# Edits to a minibinder against a Hyphomicrobiales phage protein

The target was a phage protein from Hyphomicrobiales.

Target sequence: MSAFNYARSQATALRLLTKFGRSVTLKRSVPGNGPPHNPGEPTWISYSATAAVLPASKGTIEAFDNRLEGGSLIEERLRYVLMAPQMARSSGVGPDTIEPRSGDVLEFDGVAWTVLGCTSLNPAGTPVLYPMGVRRA

Starting binder: DDEADDVIDFLEFLLEQLKKGKEKNRLSKIALGALISMAMDFIKSENSSSGGVSDSAIAKLDELMRQAKSL

The predicted pose of the binder on its target:
Amino acid sequence: MSAFNYARSQATALRLLTKFGRSVTLKRSVPGNGPPHNPGEPTWISYSATAAVLPASKGTIEAFDNRLEGGSLIEERLRYVLMAPQMARSSGVGPDTIEPRSGDVLEFDGVAWTVLGCTSLNPAGTPVLYPMGVRRA
Amino acid sequence: DDEADDVIDFLEFLLEQLKKGKEKNRLSKIALGALISMAMDFIKSENSSSGGVSDSAIAKLDELMRQAKSL
Repeated sequence: MSAFNYARSQATALRLLTKFGRSVTLKRSVPGNGPPHNPGEPTWISYSATAAVLPASKGTIEAFDNRLEGGSLIEERLRYVLMAPQMARSSGVGPDTIEPRSGDVLEFDGVAWTVLGCTSLNPAGTPVLYPMGVRRA
Repeated sequence: DDEADDVIDFLEFLLEQLKKGKEKNRLSKIALGALISMAMDFIKSENSSSGGVSDSAIAKLDELMRQAKSL
């Protein structure tokens, strides 16, 4: 039995996501350049990435339900997204890659979705997949 | 066939890492299940051009799904 190779693991995840997924844009706002008490308009960093976008399952809804006050997530505008960690910054100034987090924006099919959270699959500290829940108002 | 083996090796690795991890959570289990489902669809797409080995691969993926759900 050969030793497991994390680079091969990442490539395999990307192959699956390329087969069943689509191009997405991950966006992150950063505070404006003004002073801390008046920073001005936020700026955005955008990243091109590959992801599979899935309908929310019952388990996905339960995992994110307690992040919303007073409402049902389920029937409207929740998606479960599996994003490959390979990405390229397409605009803005920032790091070459980011890990998605609550408050980021994921765009696909011309629609912006708010990231509710991400649980990185990084068993040896190197991410192989970014699963996330995303919501639209 | 080599692609199917690579996919199965990858999914087995993820399953074992989730079994070992004390931080496994519902989202990680759901992600693994979704990947297994995608792999099944991928391999069934390949079955239209060959057989035999694909049946063994689908049986392995079914077992991986059972184990993932038991996490």

All structures and binding outcomes described here were predicted computationally, and none was measured.

1. The edits Val7→Tyr and Asn25→His had a neutral predicted effect, so the starting design remained the incumbent. In the binder's first helix, Val7 had only grazed target Thr12, whereas the larger tyrosine lay against target Thr12 and Leu16. In the binder's loop, histidine gave up the faint contact that Asn25 had made with target Thr119.

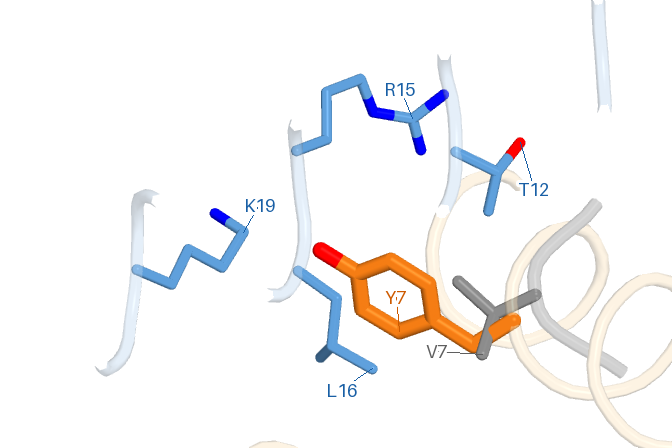
Val7→Tyr near target Thr12, Arg15, Leu16 and Lys19, with the old side chain gray, the new one orange and target residues blue. Only one of the repeated predictions is pictured each time, with dashes for its possible hydrogen bonds; the description keeps to bonds found in a majority of the models.

2. For Asp6→Asn, Phe13→Leu and Phe42→Asp, the predicted effect was also neutral, and none was kept. In the second helix, Asp42 retained the phenylalanine's contacts with target Lys19 and Phe20 and added salt bridges to target Arg15 and Lys19. However, uncharged Asn6 lost the salt bridges to target Arg8 and Arg15, and Leu13 withdrew from target Phe4, Tyr6 and Pro123. Gains and losses may have cancelled.

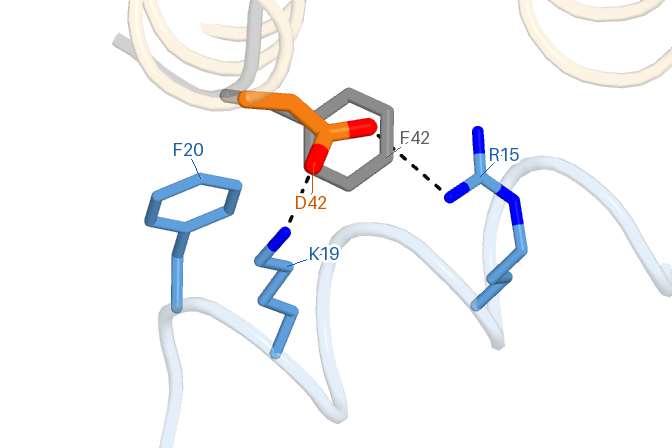
Phe42→Asp beside target Arg15, Lys19 and Phe20.

3. Phe10→Leu, Ile30→Glu and Ala31→Gly had a positive predicted effect, and this variant became the incumbent. Leu10 covered target Ser9, Thr12 and Ala13 as phenylalanine had. In the second helix, Glu30 stayed against target Tyr80, like isoleucine, but added hydrogen bonds to target Ser57 and Thr60. Gly31 kept the backbone hydrogen bond to target Tyr80 while losing contact with target Pro131. A carboxylate suits hydroxyl partners, making Glu30 a plausible contributor, though it was not tested alone.

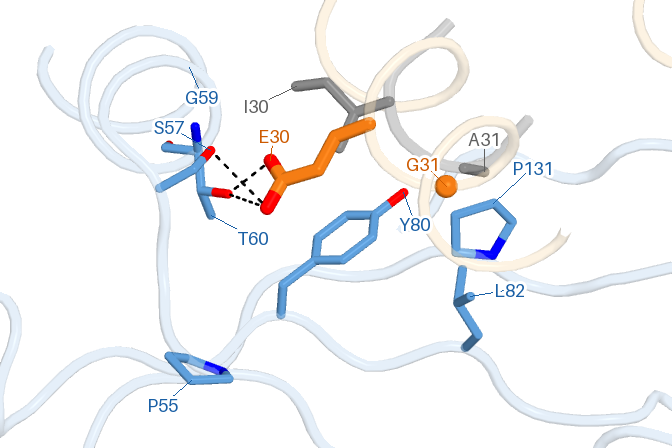
Ile30→Glu and Ala31→Gly near target Ser57, Thr60, Tyr80 and Pro131.

4. With Leu14→Arg and Leu27→Met, the predicted effect was negative, and the incumbent stood. Leu14 had rested on target Leu121, while Leu27, in the second helix, had nestled among target Phe64, Tyr80, Pro131 and Met132. The variant could not be placed reliably on the target, so its contacts were unknown. A charge at the first site or a more flexible chain at the second may have disturbed the hydrophobic fit.

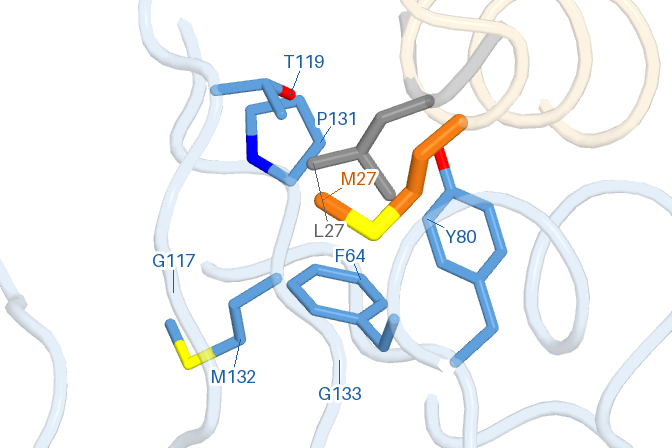
Leu27→Met among target Phe64, Tyr80, Pro131 and Met132.

5. Asp9→Trp, Leu14→Met and Leu18→Trp, all in the first helix, were negative in predicted effect and were discarded. Asp9 had made no consistent target contact, Leu14 had met target Leu121, and Leu18 had just brushed it. No dependable binding arrangement emerged, which left the cause open, although the bulky tryptophans may have been hard to accommodate.

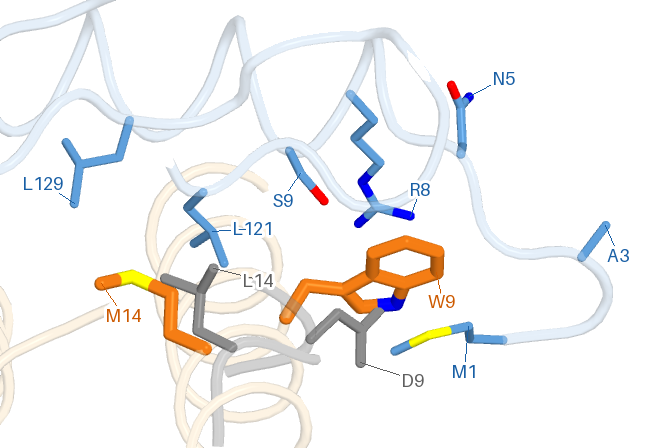
Asp9→Trp and Leu14→Met near target Arg8, Ser9, Leu121 and Leu129.

6. The predicted effect of Gln17→His and Phe42→Asp was positive, making this variant the incumbent. His17 sat against target Pro123, as glutamine had. Asp42 stayed close to target Leu16 and Phe20 and formed salt bridges with target Arg15 and Lys19, while binder Asp6 lost its bridge to that arginine. An acid probably suited this basic patch, and the accompanying edits in variant 2 may have masked its benefit.

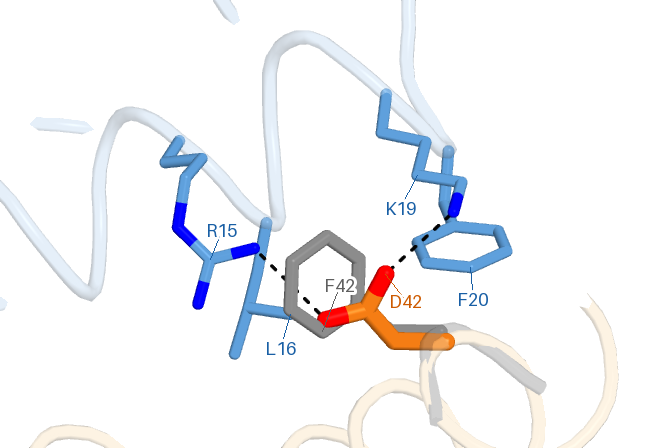
Phe42→Asp beside target Arg15, Leu16, Lys19 and Phe20.

7. Leu10→Ile, Leu14→Met and Ser28→Asn produced a strongly negative predicted effect and were dropped. Ile10 kept target Ser9 and Thr12 but exchanged target Ala13 for Arg8. Met14 moved from target Pro123 to Leu121 and Val128, and Asn28 touched target Leu121 as serine had. These modest shifts did not explain so large a decline, though isoleucine, branched next to the backbone, may have fitted less well between the helices.

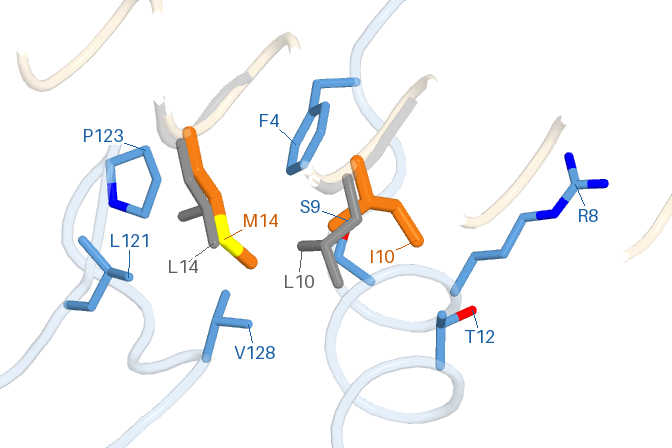
Leu10→Ile and Leu14→Met near target Arg8, Ser9, Thr12, Leu121 and Val128.

8. Ser28→Ile, Asp41→Arg and Asp42→Phe had a negative predicted effect, leaving the incumbent in place. Ile28 added target Thr119 to the existing contact with Leu121, and Arg41 lay on target Phe20 like the aspartate before it. Phe42 touched target Lys19 and Phe20 but could not form the salt bridges to target Arg15 and Lys19. Removing two acids and adding a base probably made the second helix a poorer match for this positively charged surface.

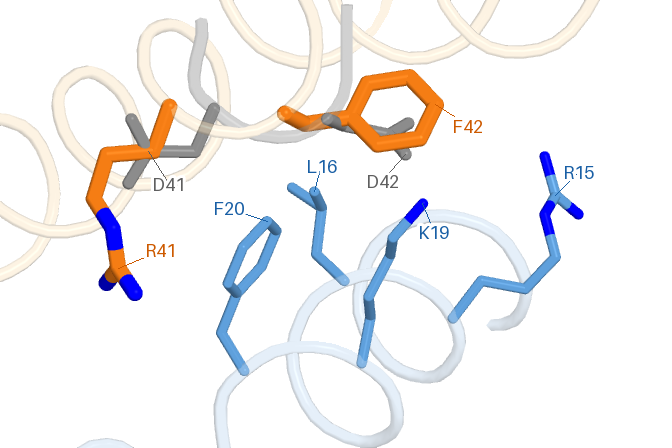
Asp42→Phe and Asp41→Arg facing target Arg15, Leu16, Lys19 and Phe20.

9. For Glu30→Asp, Met38→Thr and Ala39→Met, the predicted effect was strongly negative, and the variant was set aside. Glu30 had hydrogen-bonded to target Ser57 and Thr60, Met38 had covered target Leu17 and Phe20, and Ala39 had skimmed target Leu16. The new complex was too uncertain to interpret. Aspartate may have been too short to reach the hydroxyls, threonine too small for the hydrophobic patch, or methionine too large for position 39.

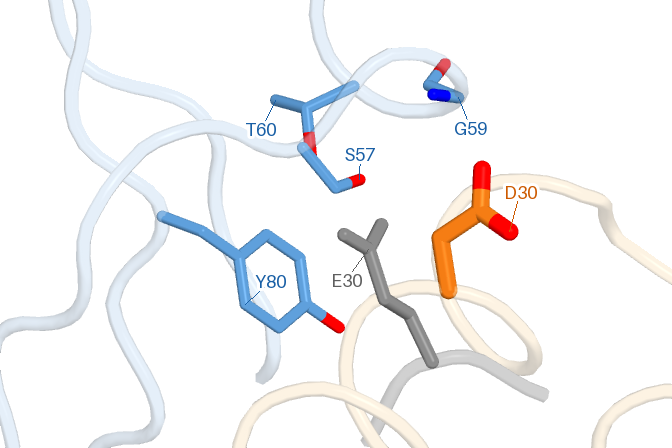
Glu30→Asp near target Ser57, Gly59, Thr60 and Tyr80.

10. Glu3→Leu with Leu27→Met gave a negative predicted effect, and neither was retained. Leu3 still touched target Arg15 but lacked the glutamate's salt bridge. Met27 kept target Phe64 and Tyr80, including the backbone hydrogen bond, while trading target Thr119 for Thr60. Nearby, binder Arg26 lost its salt bridge to target Glu62, and binder Glu30 its hydrogen bond to target Ser57. Methionine may have shifted this end of the second helix.

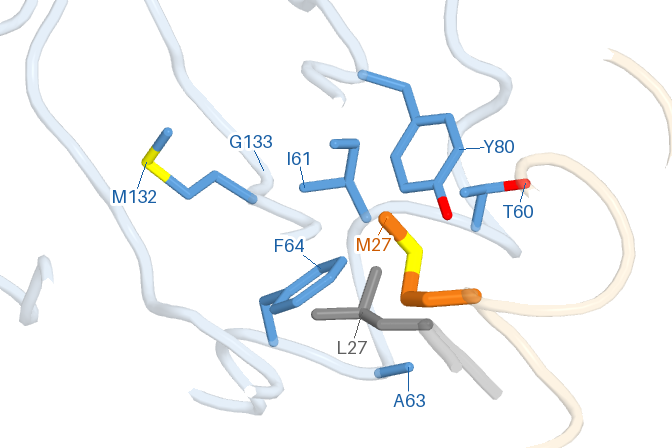
Leu27→Met among target Thr60, Phe64, Tyr80 and Met132.

11. Phe13→Tyr and Asp41→Glu were neutral in predicted effect, so the incumbent was unchanged. Tyr13 remained against target Phe4 and Pro123 but left target Tyr6, and its hydroxyl gained no hydrogen bond to the target. Glu41 preserved both the negative charge and the contact with target Phe20. These conservative replacements appeared to be tolerated.

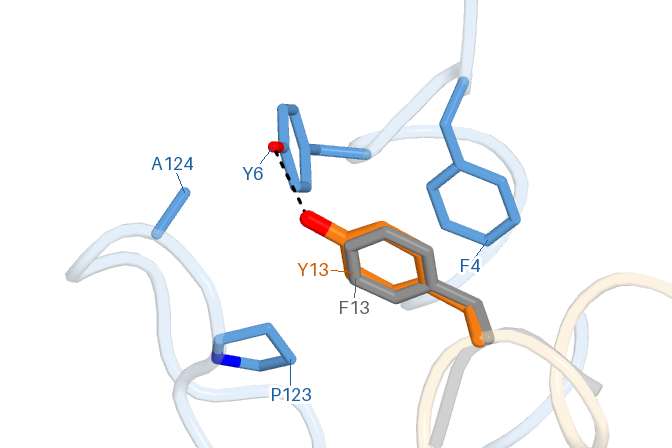
Phe13→Tyr near target Phe4, Tyr6 and Pro123.

12. The predicted effect of His17→Glu, Ser28→Gly and Leu35→Met was negligible, and they were not carried forward. Glu17 kept the contact with target Pro123, while Gly28 left target Leu121 and only skirted Thr119. In the middle of the second helix, Met35 reached target Ala13, Leu82 and Leu129, where leucine had met target Leu16. That broader hydrophobic contact may have been offset by the loss of binder Arg26's salt bridge to target Glu62.

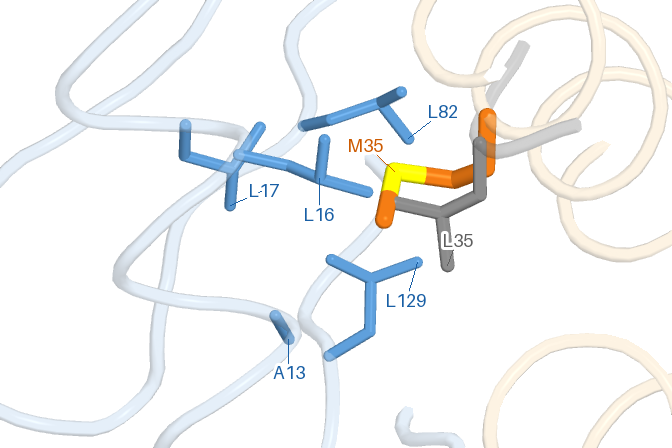
Leu35→Met among target Ala13, Leu16, Leu82 and Leu129.

13. Asp9→Asn, Met38→Phe and Ala39→Gly had a positive predicted effect and gave a new incumbent. Phe38 kept the methionine's contact with target Phe20 and reached target Ala52 in place of Leu17. Asn9 and Gly39, like their predecessors, only grazed target Phe4 and Leu16, respectively. Binder Ser28 gained a backbone hydrogen bond to target Tyr80, while binder Glu3 lost its salt bridge to target Arg15. The aromatic ring may have filled the hydrophobic patch better, perhaps with room made by the neighboring glycine.

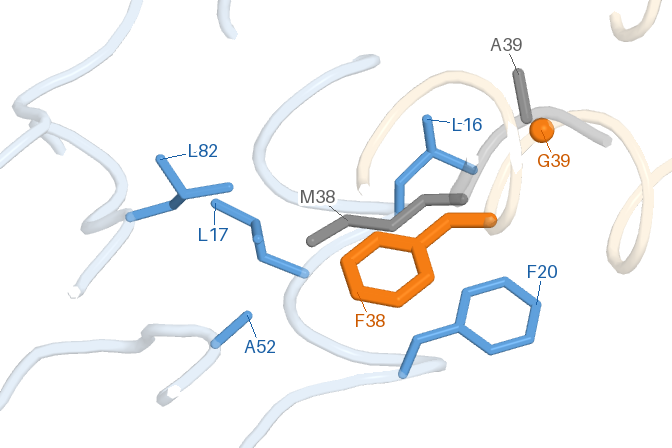
Met38→Phe and Ala39→Gly near target Leu16, Leu17, Phe20 and Ala52.

14. With Leu27→Ala, Ser28→Leu and Phe38→Tyr, the predicted effect was negative, and the incumbent held. Ala27 touched target Gly59 and Tyr80 but lost the leucine's contact with target Phe64 and its backbone hydrogen bond to target Tyr80. Leu28 kept its own backbone bond and added target Pro131. Tyr38 stayed on target Phe20 but lost Ala52. Underfilling one hydrophobic site and bringing a hydroxyl to another could both have contributed.

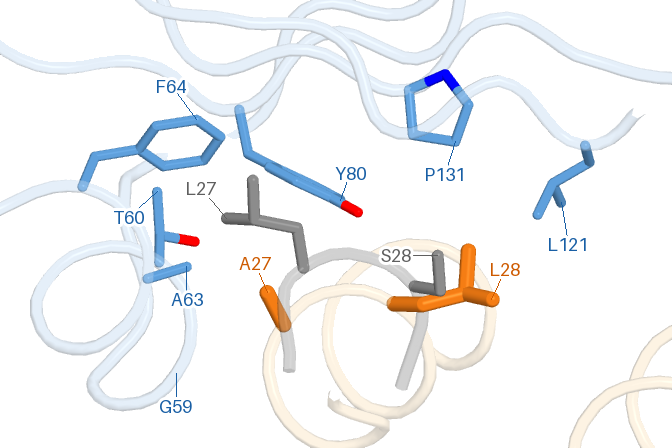
Leu27→Ala and Ser28→Leu near target Gly59, Phe64, Tyr80 and Pro131.

15. Phe13→Leu and Ser45→Glu were positive in predicted effect, and the variant took over as incumbent. Leu13 kept target Tyr6 and Pro123, released target Phe4 and Val128, and picked up target Met1, while binder Leu14 gained contacts with target Leu121 and Pro123. In the second helix, Glu45 turned the serine's hydrogen bond to target Lys19 into a salt bridge. Better charge pairing may have helped, as may a reseating of the first helix that was not seen with Leu13 in variant 2.

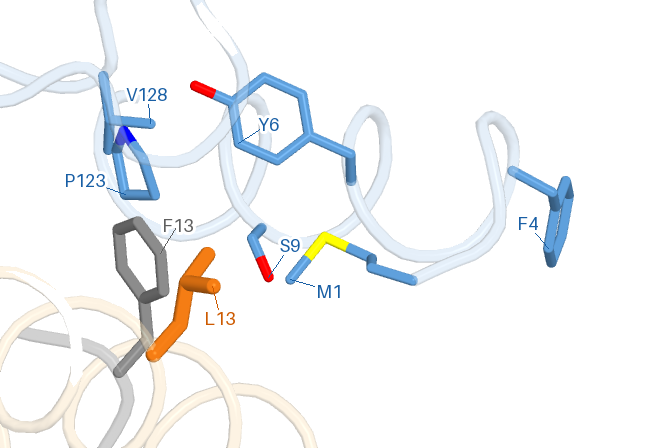
Phe13→Leu near target Met1, Phe4, Tyr6, Pro123 and Val128.

16. Ser28→Ala and Ala34→Lys had no appreciable predicted effect and were not adopted. Ala28, like serine, lay just within reach of target Thr119, Leu121 and Pro131. Ala34 had only brushed target Leu54 and Leu82, whereas the longer lysine leaned on that Leu54. Its charge found no partner on the target, which may be why the added contact brought no benefit.

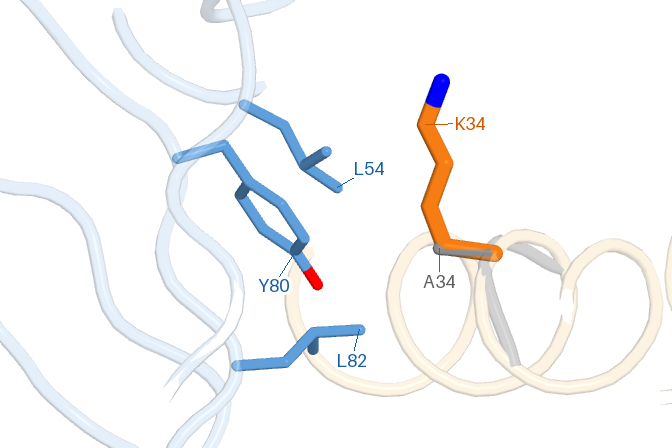
Ala34→Lys near target Leu54, Tyr80 and Leu82.

17. Leu10→Met, Leu18→Glu and Asp42→Asn had a strongly negative predicted effect, and the incumbent stayed. Met10 preserved the contacts with target Ser9, Thr12 and Ala13. Glu18 brought a charge against hydrophobic target Leu121, which Leu18 had only grazed, and binder Leu14 lost contact with that residue. Asn42 still touched target Leu16 and Phe20, but a hydrogen bond to target Lys19 replaced the salt bridges to Arg15 and Lys19. The lost charge pairing and the misplaced acid were both plausible causes.

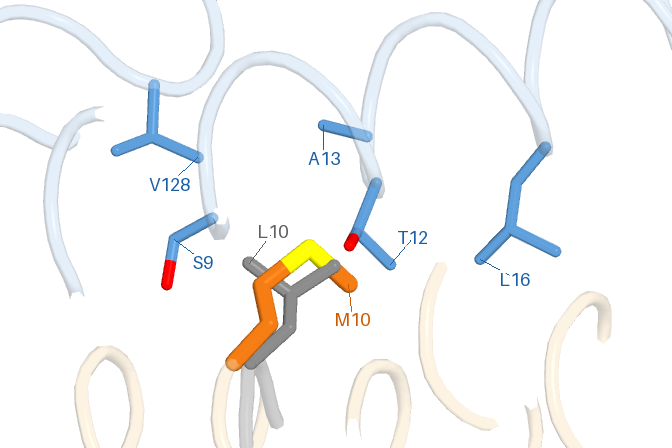
Leu10→Met near target Ser9, Thr12, Ala13 and Leu16.

18. For Leu13→Phe and Phe38→Leu, the predicted effect was negative, and neither was kept. Phe13 held target Tyr6 and Pro123 and exchanged target Met1 for Phe4. Leu38 touched only target Phe20, whereas phenylalanine had also spanned target Leu17 and Ala52. The smaller side chain probably left that patch underfilled, though the edit at position 13 could have shared responsibility.

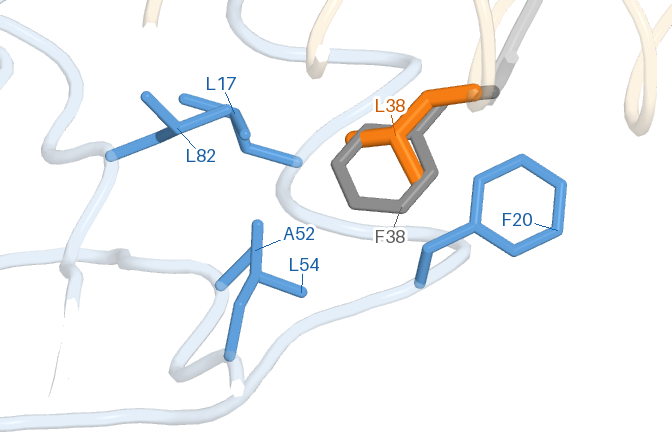
Phe38→Leu near target Leu17, Phe20, Ala52 and Leu54.

The best design overall was variant 15, which carried Asp9→Asn, Phe10→Leu, Phe13→Leu, Gln17→His, Ile30→Glu, Ala31→Gly, Met38→Phe, Ala39→Gly, Phe42→Asp and Ser45→Glu. Their combined predicted effect relative to the start was strongly positive, and the interface was modelled with confidence.

Final binder: DDEADDVINLLELLLEHLKKGKEKNRLSKEGLGALISFGMDDIKEENSSSGGVSDSAIAKLDELMRQAKSL

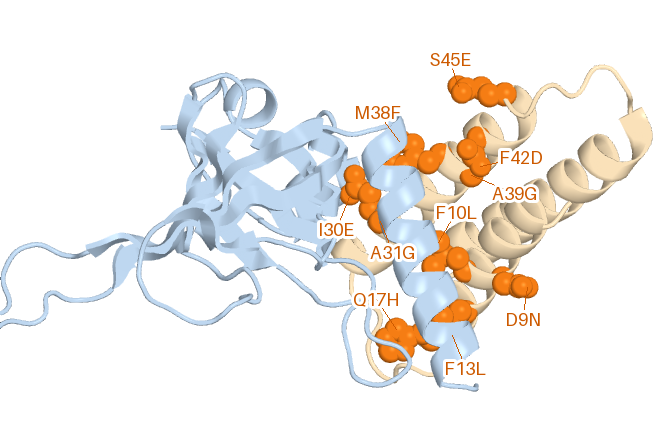
The final complex, with the target pale blue, the binder pale orange and side chains that differ from the start as orange spheres.

Because edits always came in groups, preferences at single positions remained inferences. In the binder's first helix, the predictions favored leucines: Leu10 against target Ser9, Thr12 and Ala13, Leu13 by target Met1, Tyr6 and Pro123, and Leu14 on target Leu121, Pro123 and Val128. His17 adjoined that last patch, and Asp6 paired with target Arg8.

In the second helix, they favored Leu27 against target Phe64, Tyr80 and Met132, with the backbones of Leu27 and Gly31 hydrogen-bonded to target Tyr80. Phe38 supplied a large nonpolar ring over target Leu17, Phe20 and Ala52, with Leu35 nearby on target Leu16. Matched polar groups completed the interface: Arg26 with target Glu62, Glu30 with target Ser57 and Thr60, Asp42 with target Arg15 and Lys19, and Glu45 with the same lysine.

The predictions tolerated some variation at binder positions 7, 34 and 35, and small residues at 28. They disfavored variants that replaced Leu10, Leu14 or Leu27, shortened Glu30, put a smaller or hydroxyl-bearing side chain at 38, introduced charge beside target Leu121, or removed the acid at 42.